# Substitutions in a minibinder for a Kingella GIY-YIG nuclease family protein

The target is a GIY-YIG nuclease family protein from Kingella.

Target sequence: MSNPTDIKTVKLIYPQIYAYRLPEMPDKNGWIKIGYTERKNADERIKEQTHTAAVRLNYDKLWAEPAKFRDSDEWFKDKQLHAYLRKIKHIQQAEDKSEWFYYNGNPEHAQRHFQDFIQRDYSQ

Starting minibinder: QPPYPQFVIEINRNDSLSDEEIDALYRRAYRALMRLRAENPGLGAMSDEELEAFFRRSFRRALAQ

Predicted complex (target, then binder):
């Protein structure tokens, strides 16, 4: 039997890419988490990752920007951006499919790479 | 600054839809959108044309799924 036709979901999202570091964790020195959220405030998402019932970690949010290509109405999620970042010389991902990327002491490079990515016009 | 808003519409459907079924789904989705607008004052600053454009794109995307 086929299911009846109906609206399954109608919701409003705010797609954005956020980047933060964890200065209190020595294992994360030089690493930046580059994640995706659909929430209006990226800090709410970051706090879920850093403020659990047992653990509260101070984080340093570096930036949060719309996950939207510059010259179109298309939006994207983190997997497309992560695939792009993996191809950049000298950028290490912590493990396959990890959201942690090594930028050493130059976290501003991540925002520049993000800006390059949303400029989708690759003259092919 | 607030991020760029995006509407997400998902349809649970049979393999094909008549024009009448599509129109009925459009109206139901639009009513749900108007409730979301009322619940989110930031959308109130958006013009009716902007809101309708976002809605139409989201609905067309949902039909293509």
């Amino acid at each position: 039997m086929s299911n009846p036709t109906d609206i399954k979901t109608v919701k409003l999202i705010y797609p954005q890419i956020y980047a933060y570091r964890l200065p209190e964790m020595p294992d994360k020195n030089g690493w930046i988490k580059i994640g995706y959220t659909e929430r209006k405030n990226a800090d709410e998402r970051i706090k879920e990752q850093t403020h659990t019932a047992a653990v509260r970690l101070n984080y340093d949010k570096l930036w949060a920007e719309p996950a939207k290509f510059r010259d179109s109405d298309e939006w994207f999620k983190d997997k497309q951006l992560h695939a792009y970042l993996r191809k950049i010389k000298h950028i290490q991902q912590a493990e396959d499919k990890s959201e942690w990327f090594y930028y050493n002491g130059n976290p501003e490079h991540a925002q520049r790479h993000f800006q390059d990515f949303i400029q989708r016009d690759y003259s092919q | 600054q607030p991020p760029y808003p995006q509407f997400v519409i998902e349809i649970n459907r049979n393999d094909s839809l008549s024009d009448e079924e599509i129109d009925a789904l459009y109206r139901r989705a639009y009513r749900a959108l108007m409730r979301l607008r009322a619940e989110n004052p930031g959308l109130g600053a958006m013009s009716d044309e902007e809101l309708e454009a976002f809605f139409r794109r989201s609905f067309r995307r949902a039909l293509a799924q």

All structures here are models, and the binding effects estimated from them have not been tested experimentally.

## Pro5 to Met and Asn14 to Pro

The binder's Pro5 rests against target Tyr14, while its Asn14 grazes target Thr5. What happens when these loop residues become methionine and proline?

Predicted binding is much stronger, and this design becomes the running best. Met5 touches target Leu12 as well as Tyr14, and Pro14 settles against target Thr5. Methionine may cover more hydrophobic surface while proline stiffens its loop, but their contributions cannot be separated.

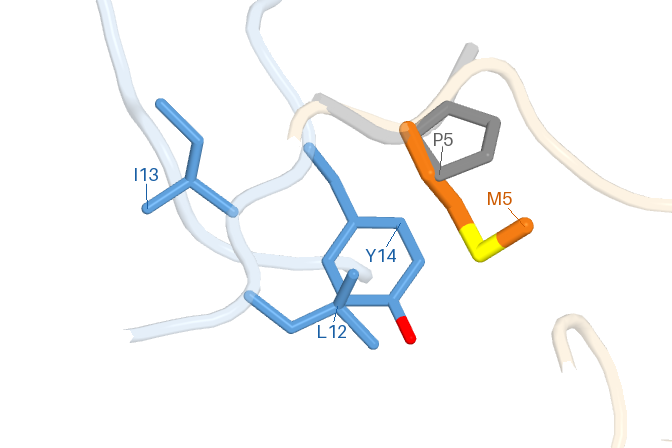
Pro5 to Met, with the old side chain gray, the new one orange, and target Leu12, Ile13 and Tyr14 blue. Each close-up shows one of several predicted models, with close polar atoms joined by dashes; the discussion ignores those that don't recur across predictions.

## Met5 to Glu and Gln6 to Ile

Next to Met5, the binder's strand residue Gln6 makes a backbone hydrogen bond with target Ile13 and touches Ile13, Pro15 and Trp75. Can glutamate and isoleucine take their places?

The variant is predicted to bind far more weakly. Both positions keep their contacts, and Glu5 adds a hydrogen bond to target Tyr14. Placing a charge against target Leu12 may cost more than that bond returns.

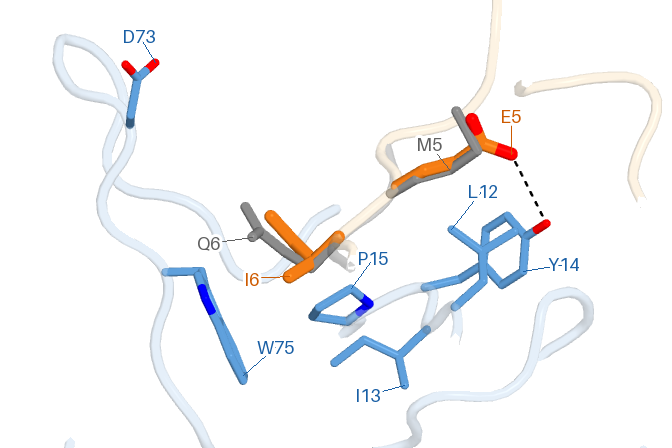
Gln6 to Ile and Met5 to Glu beside target Leu12, Tyr14 and Trp75.

## Tyr4 to Trp and Glu10 to Leu

The binder's loop residue Tyr4 sits among target Pro15, Pro66, Lys68 and Trp75, and its strand residue Glu10 hydrogen-bonds to target Thr9. How do tryptophan and leucine fare?

They come out far behind in the prediction, with no reliable bound arrangement. Tryptophan may be too bulky, and leucine's side chain cannot hydrogen-bond.

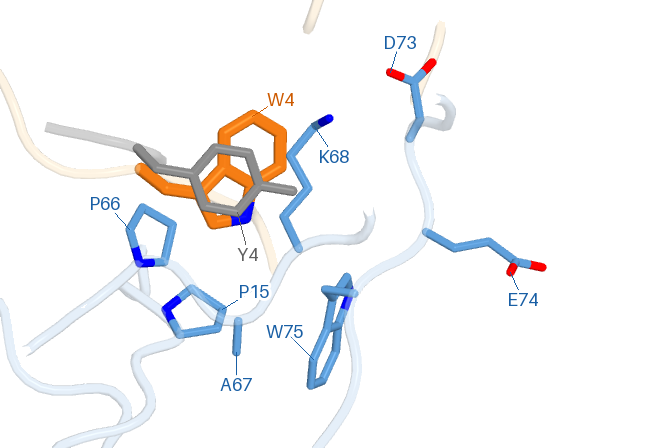
Tyr4 to Trp near target Pro15, Pro66, Lys68 and Trp75.

## Met5 to Val and Asn12 to Val

Binder Met5 lies against target Leu12 and Tyr14, and binder Asn12 pairs with the backbone of target Asp6. What does valine do at both loop positions?

Predicted binding is weaker. Those contacts survive and Val12 reaches target Lys8, but the binder's Pro3 and Tyr4 lose contacts. A short, branched residue at position 5 may shift its neighbors.

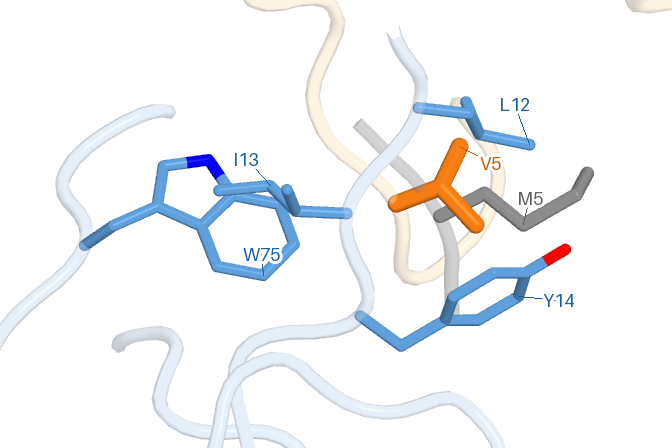
Met5 to Val beside target Leu12 and Tyr14.

## Ile11 to Val and Leu43 to Glu

Ile11, on the binder's strand, only brushes target Asp6, Ile7 and Lys8, while Leu43, on its second helix, meets target Leu12. What if they become valine and glutamate?

The pair is predicted to be very harmful, and the binder's placement becomes uncertain. A charge facing target Leu12 is a plausible cause, though trimming Ile11 could also matter.

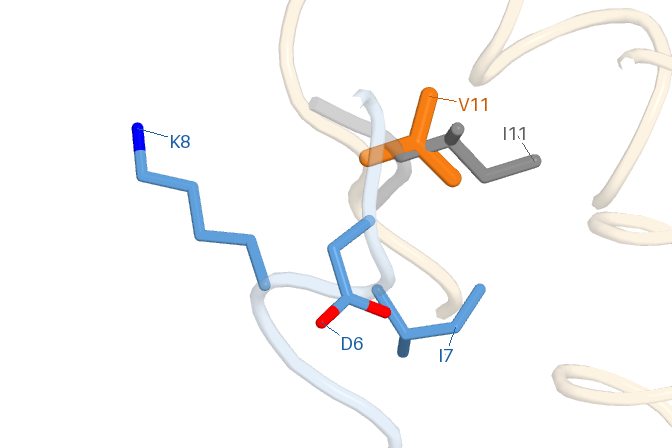
Ile11 to Val near target Asp6, Ile7 and Lys8.

## Pro3 to Phe and Arg13 to Gln

In the binder's loops, Pro3 touches target Tyr14 and Arg13 skims target Pro4 and Thr5. How do phenylalanine and glutamine compare?

Predicted binding is much weaker. Neither new residue holds a consistent contact, and binder Tyr4 parts from target Pro15. Proline's rigidity may have helped position that loop.

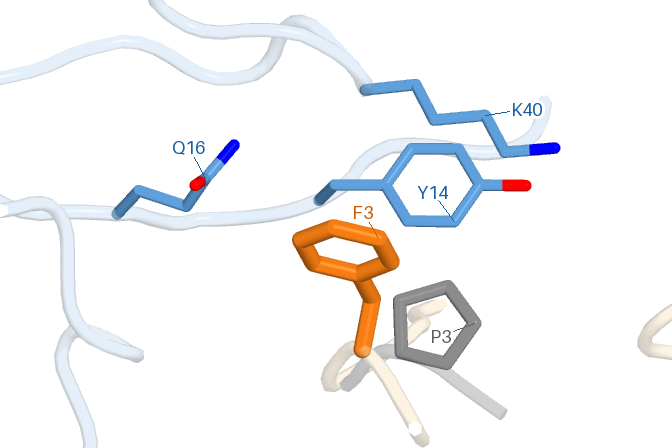
Pro3 to Phe with target Tyr14, Gln16 and Lys40.

## Gln6 to Asp and Ala29 to Lys

Binder Gln6 lies against target Ile13, Pro15 and Trp75, and Ala29, on the binder's first helix, just reaches target Ile7. Do aspartate and lysine suit these spots?

The design falls far behind in the prediction and has no dependable pose. Both charges would face largely nonpolar surfaces, which probably offer little compensation for shedding water.

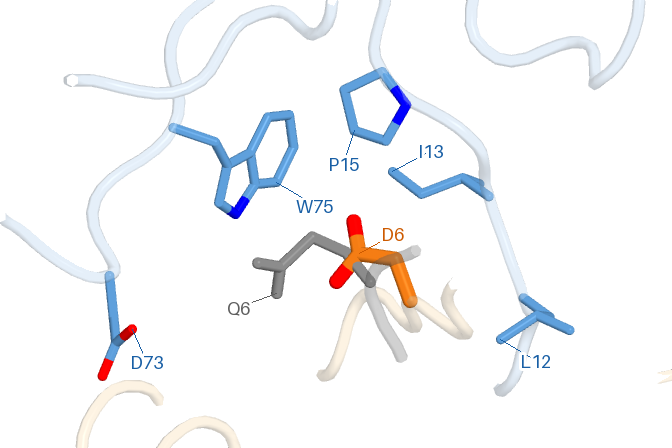
Gln6 to Asp, overlaid on the earlier design's pose, near target Ile13, Pro15 and Trp75.

## Met5 to Pro and Gln6 to Ala

Together, the binder's Met5 and Gln6 cover target Leu12 through Pro15, plus Trp75. What follows from restoring the original proline and shortening glutamine to alanine?

The result is predicted to bind much more weakly. Pro5 still touches target Leu12 and Tyr14, while Ala6 keeps the backbone bond to target Ile13 but stops packing against it. Alanine may be too small, although the reversal at position 5 could share the blame.

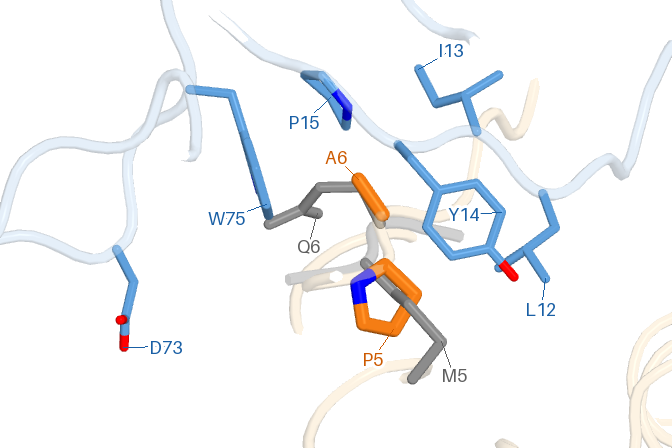
Gln6 to Ala and Met5 to Pro along target Leu12 through Pro15.

## Tyr4 to Leu and Phe7 to Trp

Binder Tyr4 fills the site around target Pro66 and Trp75, and the binder's strand residue Phe7 leans on target Val10. What about a smaller leucine at the first and a larger tryptophan at the second?

Predicted binding is far weaker, with no trustworthy pose to inspect. The loss of tyrosine's flat ring or crowding at position 7 could be responsible.

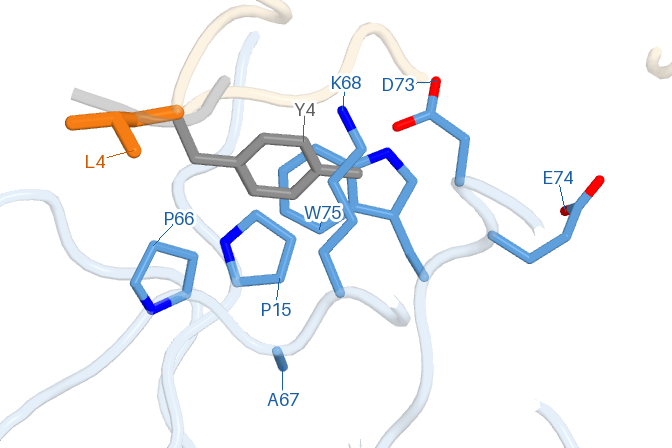
Tyr4 to Leu among target Pro15, Pro66, Lys68 and Trp75.

## Val8 to Ile and Leu25 to Arg

Val8, on the binder's strand, contacts target Lys11 and Ile13, and Leu25, on its first helix, contacts target Thr5 and Asp6. What do isoleucine and arginine change?

The pair is predicted to be harmless but no real improvement, so it is not carried forward. Ile8 reaches target Trp75 and Arg25 forms a salt bridge with target Asp6. Binder Arg57 loses its packing against target Asp73, which may offset these gains.

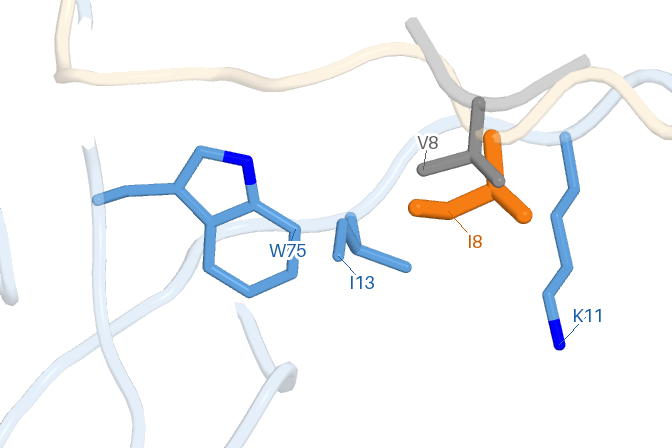
Val8 to Ile beside target Lys11, Ile13 and Trp75.

## Gln6 to Asn and Arg57 to Tyr

Binder Gln6 touches target Ile13, Pro15 and Trp75, while Arg57, on the binder's third helix, forms a salt bridge with target Asp73. Can asparagine and tyrosine stand in?

They come out behind in the prediction. Asn6 keeps glutamine's contacts, and Tyr57 still touches target Asp73 but cannot pair with its charge. Either the missing salt bridge or the shorter amide side chain may account for the drop.

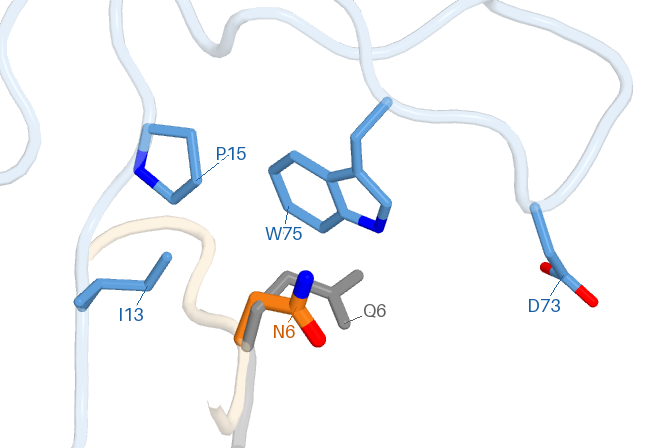
Gln6 to Asn with target Ile13, Pro15, Asp73 and Trp75.

## Tyr4 to Phe and Arg57 to Ile

Binder Tyr4 contacts target Pro15, Pro66, Lys68 and Trp75, and binder Arg57 pairs with target Asp73. What if phenylalanine removes the hydroxyl and isoleucine removes the charge?

This variant is predicted to bind far more weakly. Phe4 keeps only target Pro66 from the old site and picks up Tyr14, while Ile57 has no lasting contact. The hydroxyl may help seat the ring, but the lost salt bridge clouds that reading.

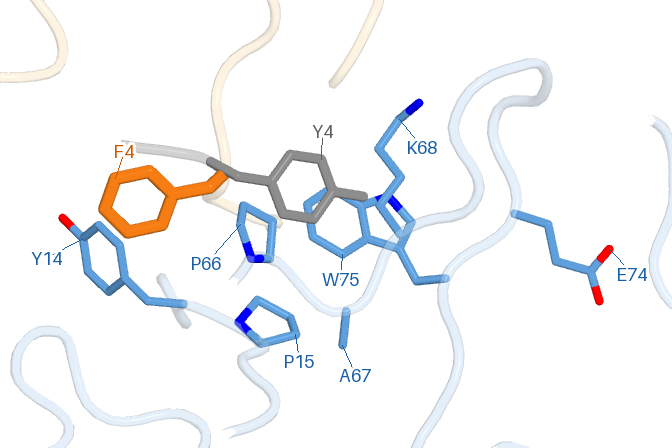
Tyr4 to Phe near target Tyr14, Pro66 and Trp75.

## Gln6 to Trp and Leu36 to Tyr

Binder Gln6 is lodged against target Ile13, Pro15 and Trp75, whereas Leu36, on the binder's first helix, hardly reaches target Leu12. Is there room for tryptophan and tyrosine?

The substitutions are predicted to be very harmful, and no convincing complex emerges. Tryptophan may crowd the paired strands, though there are no contacts to confirm this.

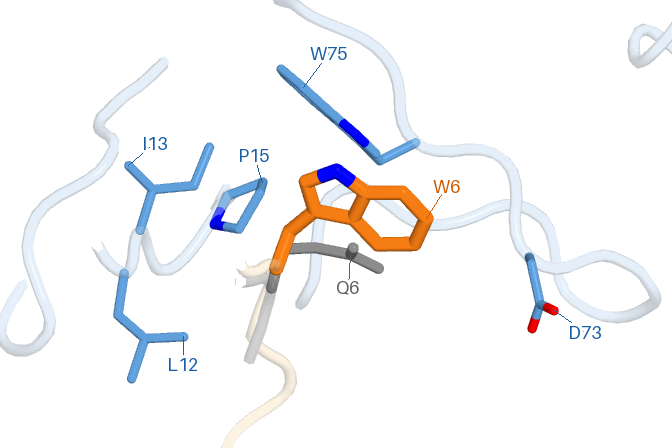
Gln6 to Trp beside target Ile13, Pro15 and Trp75.

## Asn12 to Arg and Glu21 to Arg

Binder Asn12 holds target Asp6 through the backbone, and Glu21, on the binder's first helix, grazes target Thr5. What does arginine do in both places?

The design is predicted to bind more tightly and becomes the running best. Arg12 keeps the backbone bond, adds a hydrogen bond to the backbone of target Thr5, and lies against Asp6 and Lys8. Arg21 takes over the salt bridge to target Asp6 from binder Arg28. Replacing a negative charge with positive ones probably suits this acidic spot.

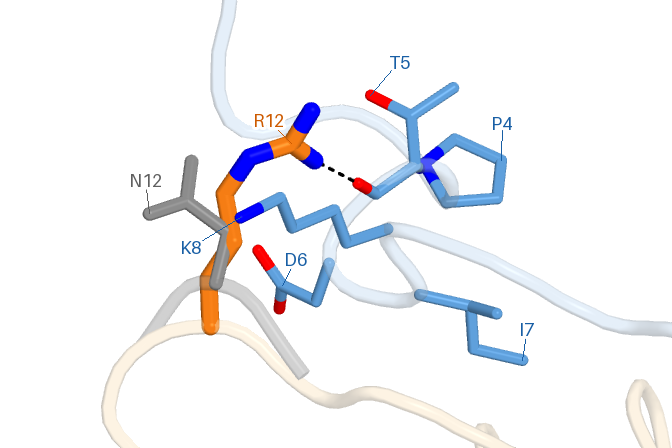
Asn12 to Arg alongside target Thr5, Asp6 and Lys8.

## Phe7 to Ile and Glu10 to Tyr

On the binder's strand, Phe7 now touches target Val10 and Lys11, and Glu10 hydrogen-bonds to target Thr9. How do isoleucine and tyrosine, both common in strands, perform?

Predicted binding is weaker. Ile7 makes only glancing contact, and Tyr10 keeps the backbone pairing and touches target Lys8 but loses the side-chain bond to Thr9. Suiting a strand probably does not make up for those losses.

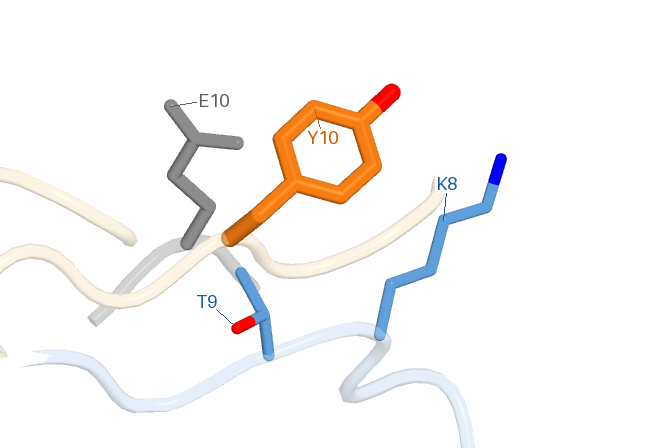
Glu10 to Tyr with target Lys8 and Thr9.

## Tyr4 to Phe and Asn40 to Pro

Binder Tyr4 still occupies its site by target Trp75, and the binder's loop residue Asn40 touches target Leu12 and hydrogen-bonds to Tyr14. What happens with phenylalanine and proline?

The pair lands far behind in the prediction. Phe4 again leaves target Pro15, Lys68 and Trp75, touching Tyr14, Gln16 and Pro66, and Pro40 makes no stable contact. The repeated shift suggests that the hydroxyl positions the ring, although neither trial tests it alone.

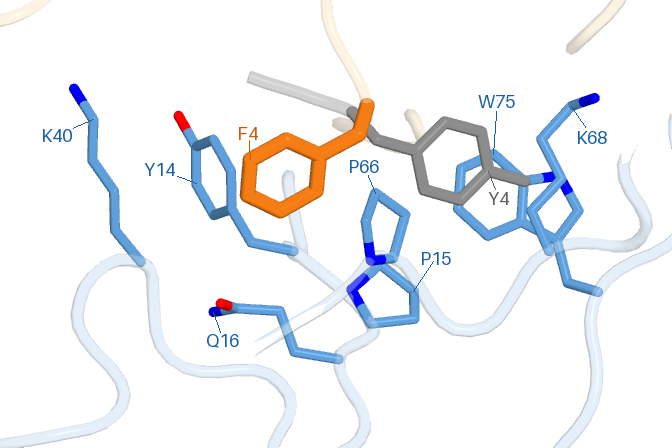
Tyr4 to Phe among target Tyr14, Gln16, Pro66 and Trp75.

## Ala24 to Arg and Arg28 to Gln

On the binder's first helix, Ala24 has no regular partner, while Arg28 touches target Pro4 and Ile7 and hydrogen-bonds to the Pro4 backbone. What if arginine moves one turn earlier, leaving glutamine behind?

Predicted binding is stronger, making this the running best. Arg24 forms a salt bridge with target Asp6, and Gln28 maintains contact with target Ile7. Binder Ile9 also gains packing against target Ile7 and Val10. The charge seems better aimed from position 24.

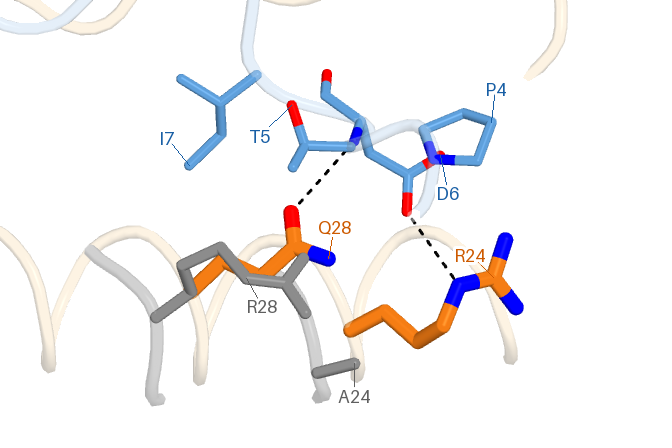
Arg28 to Gln and Ala24 to Arg near target Pro4, Asp6 and Ile7.

## Tyr4 to Asn and Gln6 to Lys

Besides packing around target Pro15 and Trp75, the binder's Tyr4 and Gln6 now both hydrogen-bond to the backbone of target Asp73. Can asparagine and lysine, also polar, do the same work?

The variant is predicted to bind much more weakly. Asn4 touches only target Pro66, Lys6 retains glutamine's packing, and both bonds to target Asp73 disappear. Polarity alone appears insufficient without matching reach and shape.

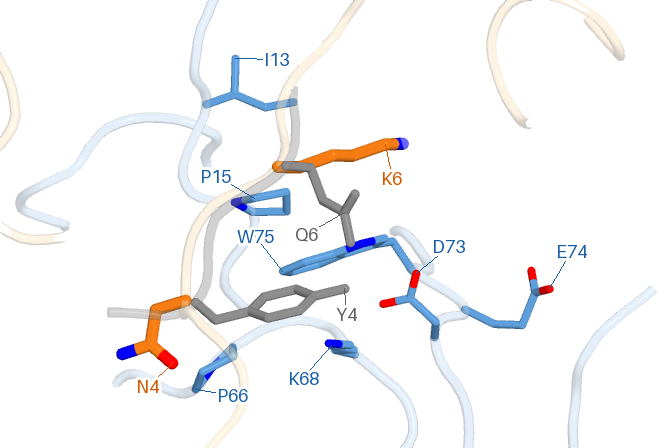
Gln6 to Lys and Tyr4 to Asn with target Pro66, Asp73 and Trp75.

## The resulting design

The best design overall carries Pro5 to Met, Asn12 to Arg, Asn14 to Pro, Glu21 to Arg, Ala24 to Arg and Arg28 to Gln. It is predicted to bind far more tightly than the start, with a confidently modeled interface.

Final sequence: QPPYMQFVIEIRRPDSLSDERIDRLYRQAYRALMRLRAENPGLGAMSDEELEAFFRRSFRRALAQ

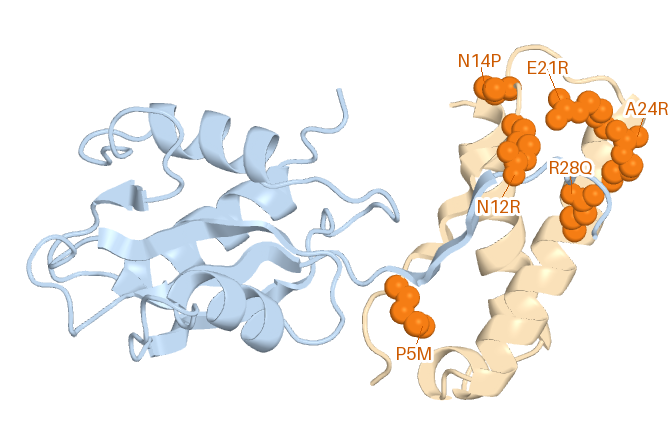
The whole final complex, with the target pale blue, the binder pale orange, and side chains that differ from the start as orange spheres.

## What this target wants from a binder

The predictions favor a binder strand whose backbone, at positions 6, 8 and 10, pairs with the target between Lys8 and Ile13. At one end, they favor tyrosine at binder position 4 and glutamine at 6, which fit against target Pro15 and Trp75 and can hydrogen-bond to the Asp73 backbone. Every replacement of either comes out behind in the prediction, though always alongside another substitution.

Along the middle, the models favor hydrophobic side chains: binder Met5 and Leu43 against target Leu12, binder Phe7 and Ile9 against target Val10, and valine or isoleucine at position 8. Charge is favored where it has a partner, with binder Arg12, Arg21 and Arg24 around target Asp6, binder Glu10 by target Lys8 and Thr9, and binder Arg57 and Arg61 by target Asp73 and Glu74.

The predictions argue against placing charges on the nonpolar patches, resizing positions 4 and 6, or removing Tyr4's hydroxyl. Because the substitutions come in pairs, each preference for a single residue remains an inference.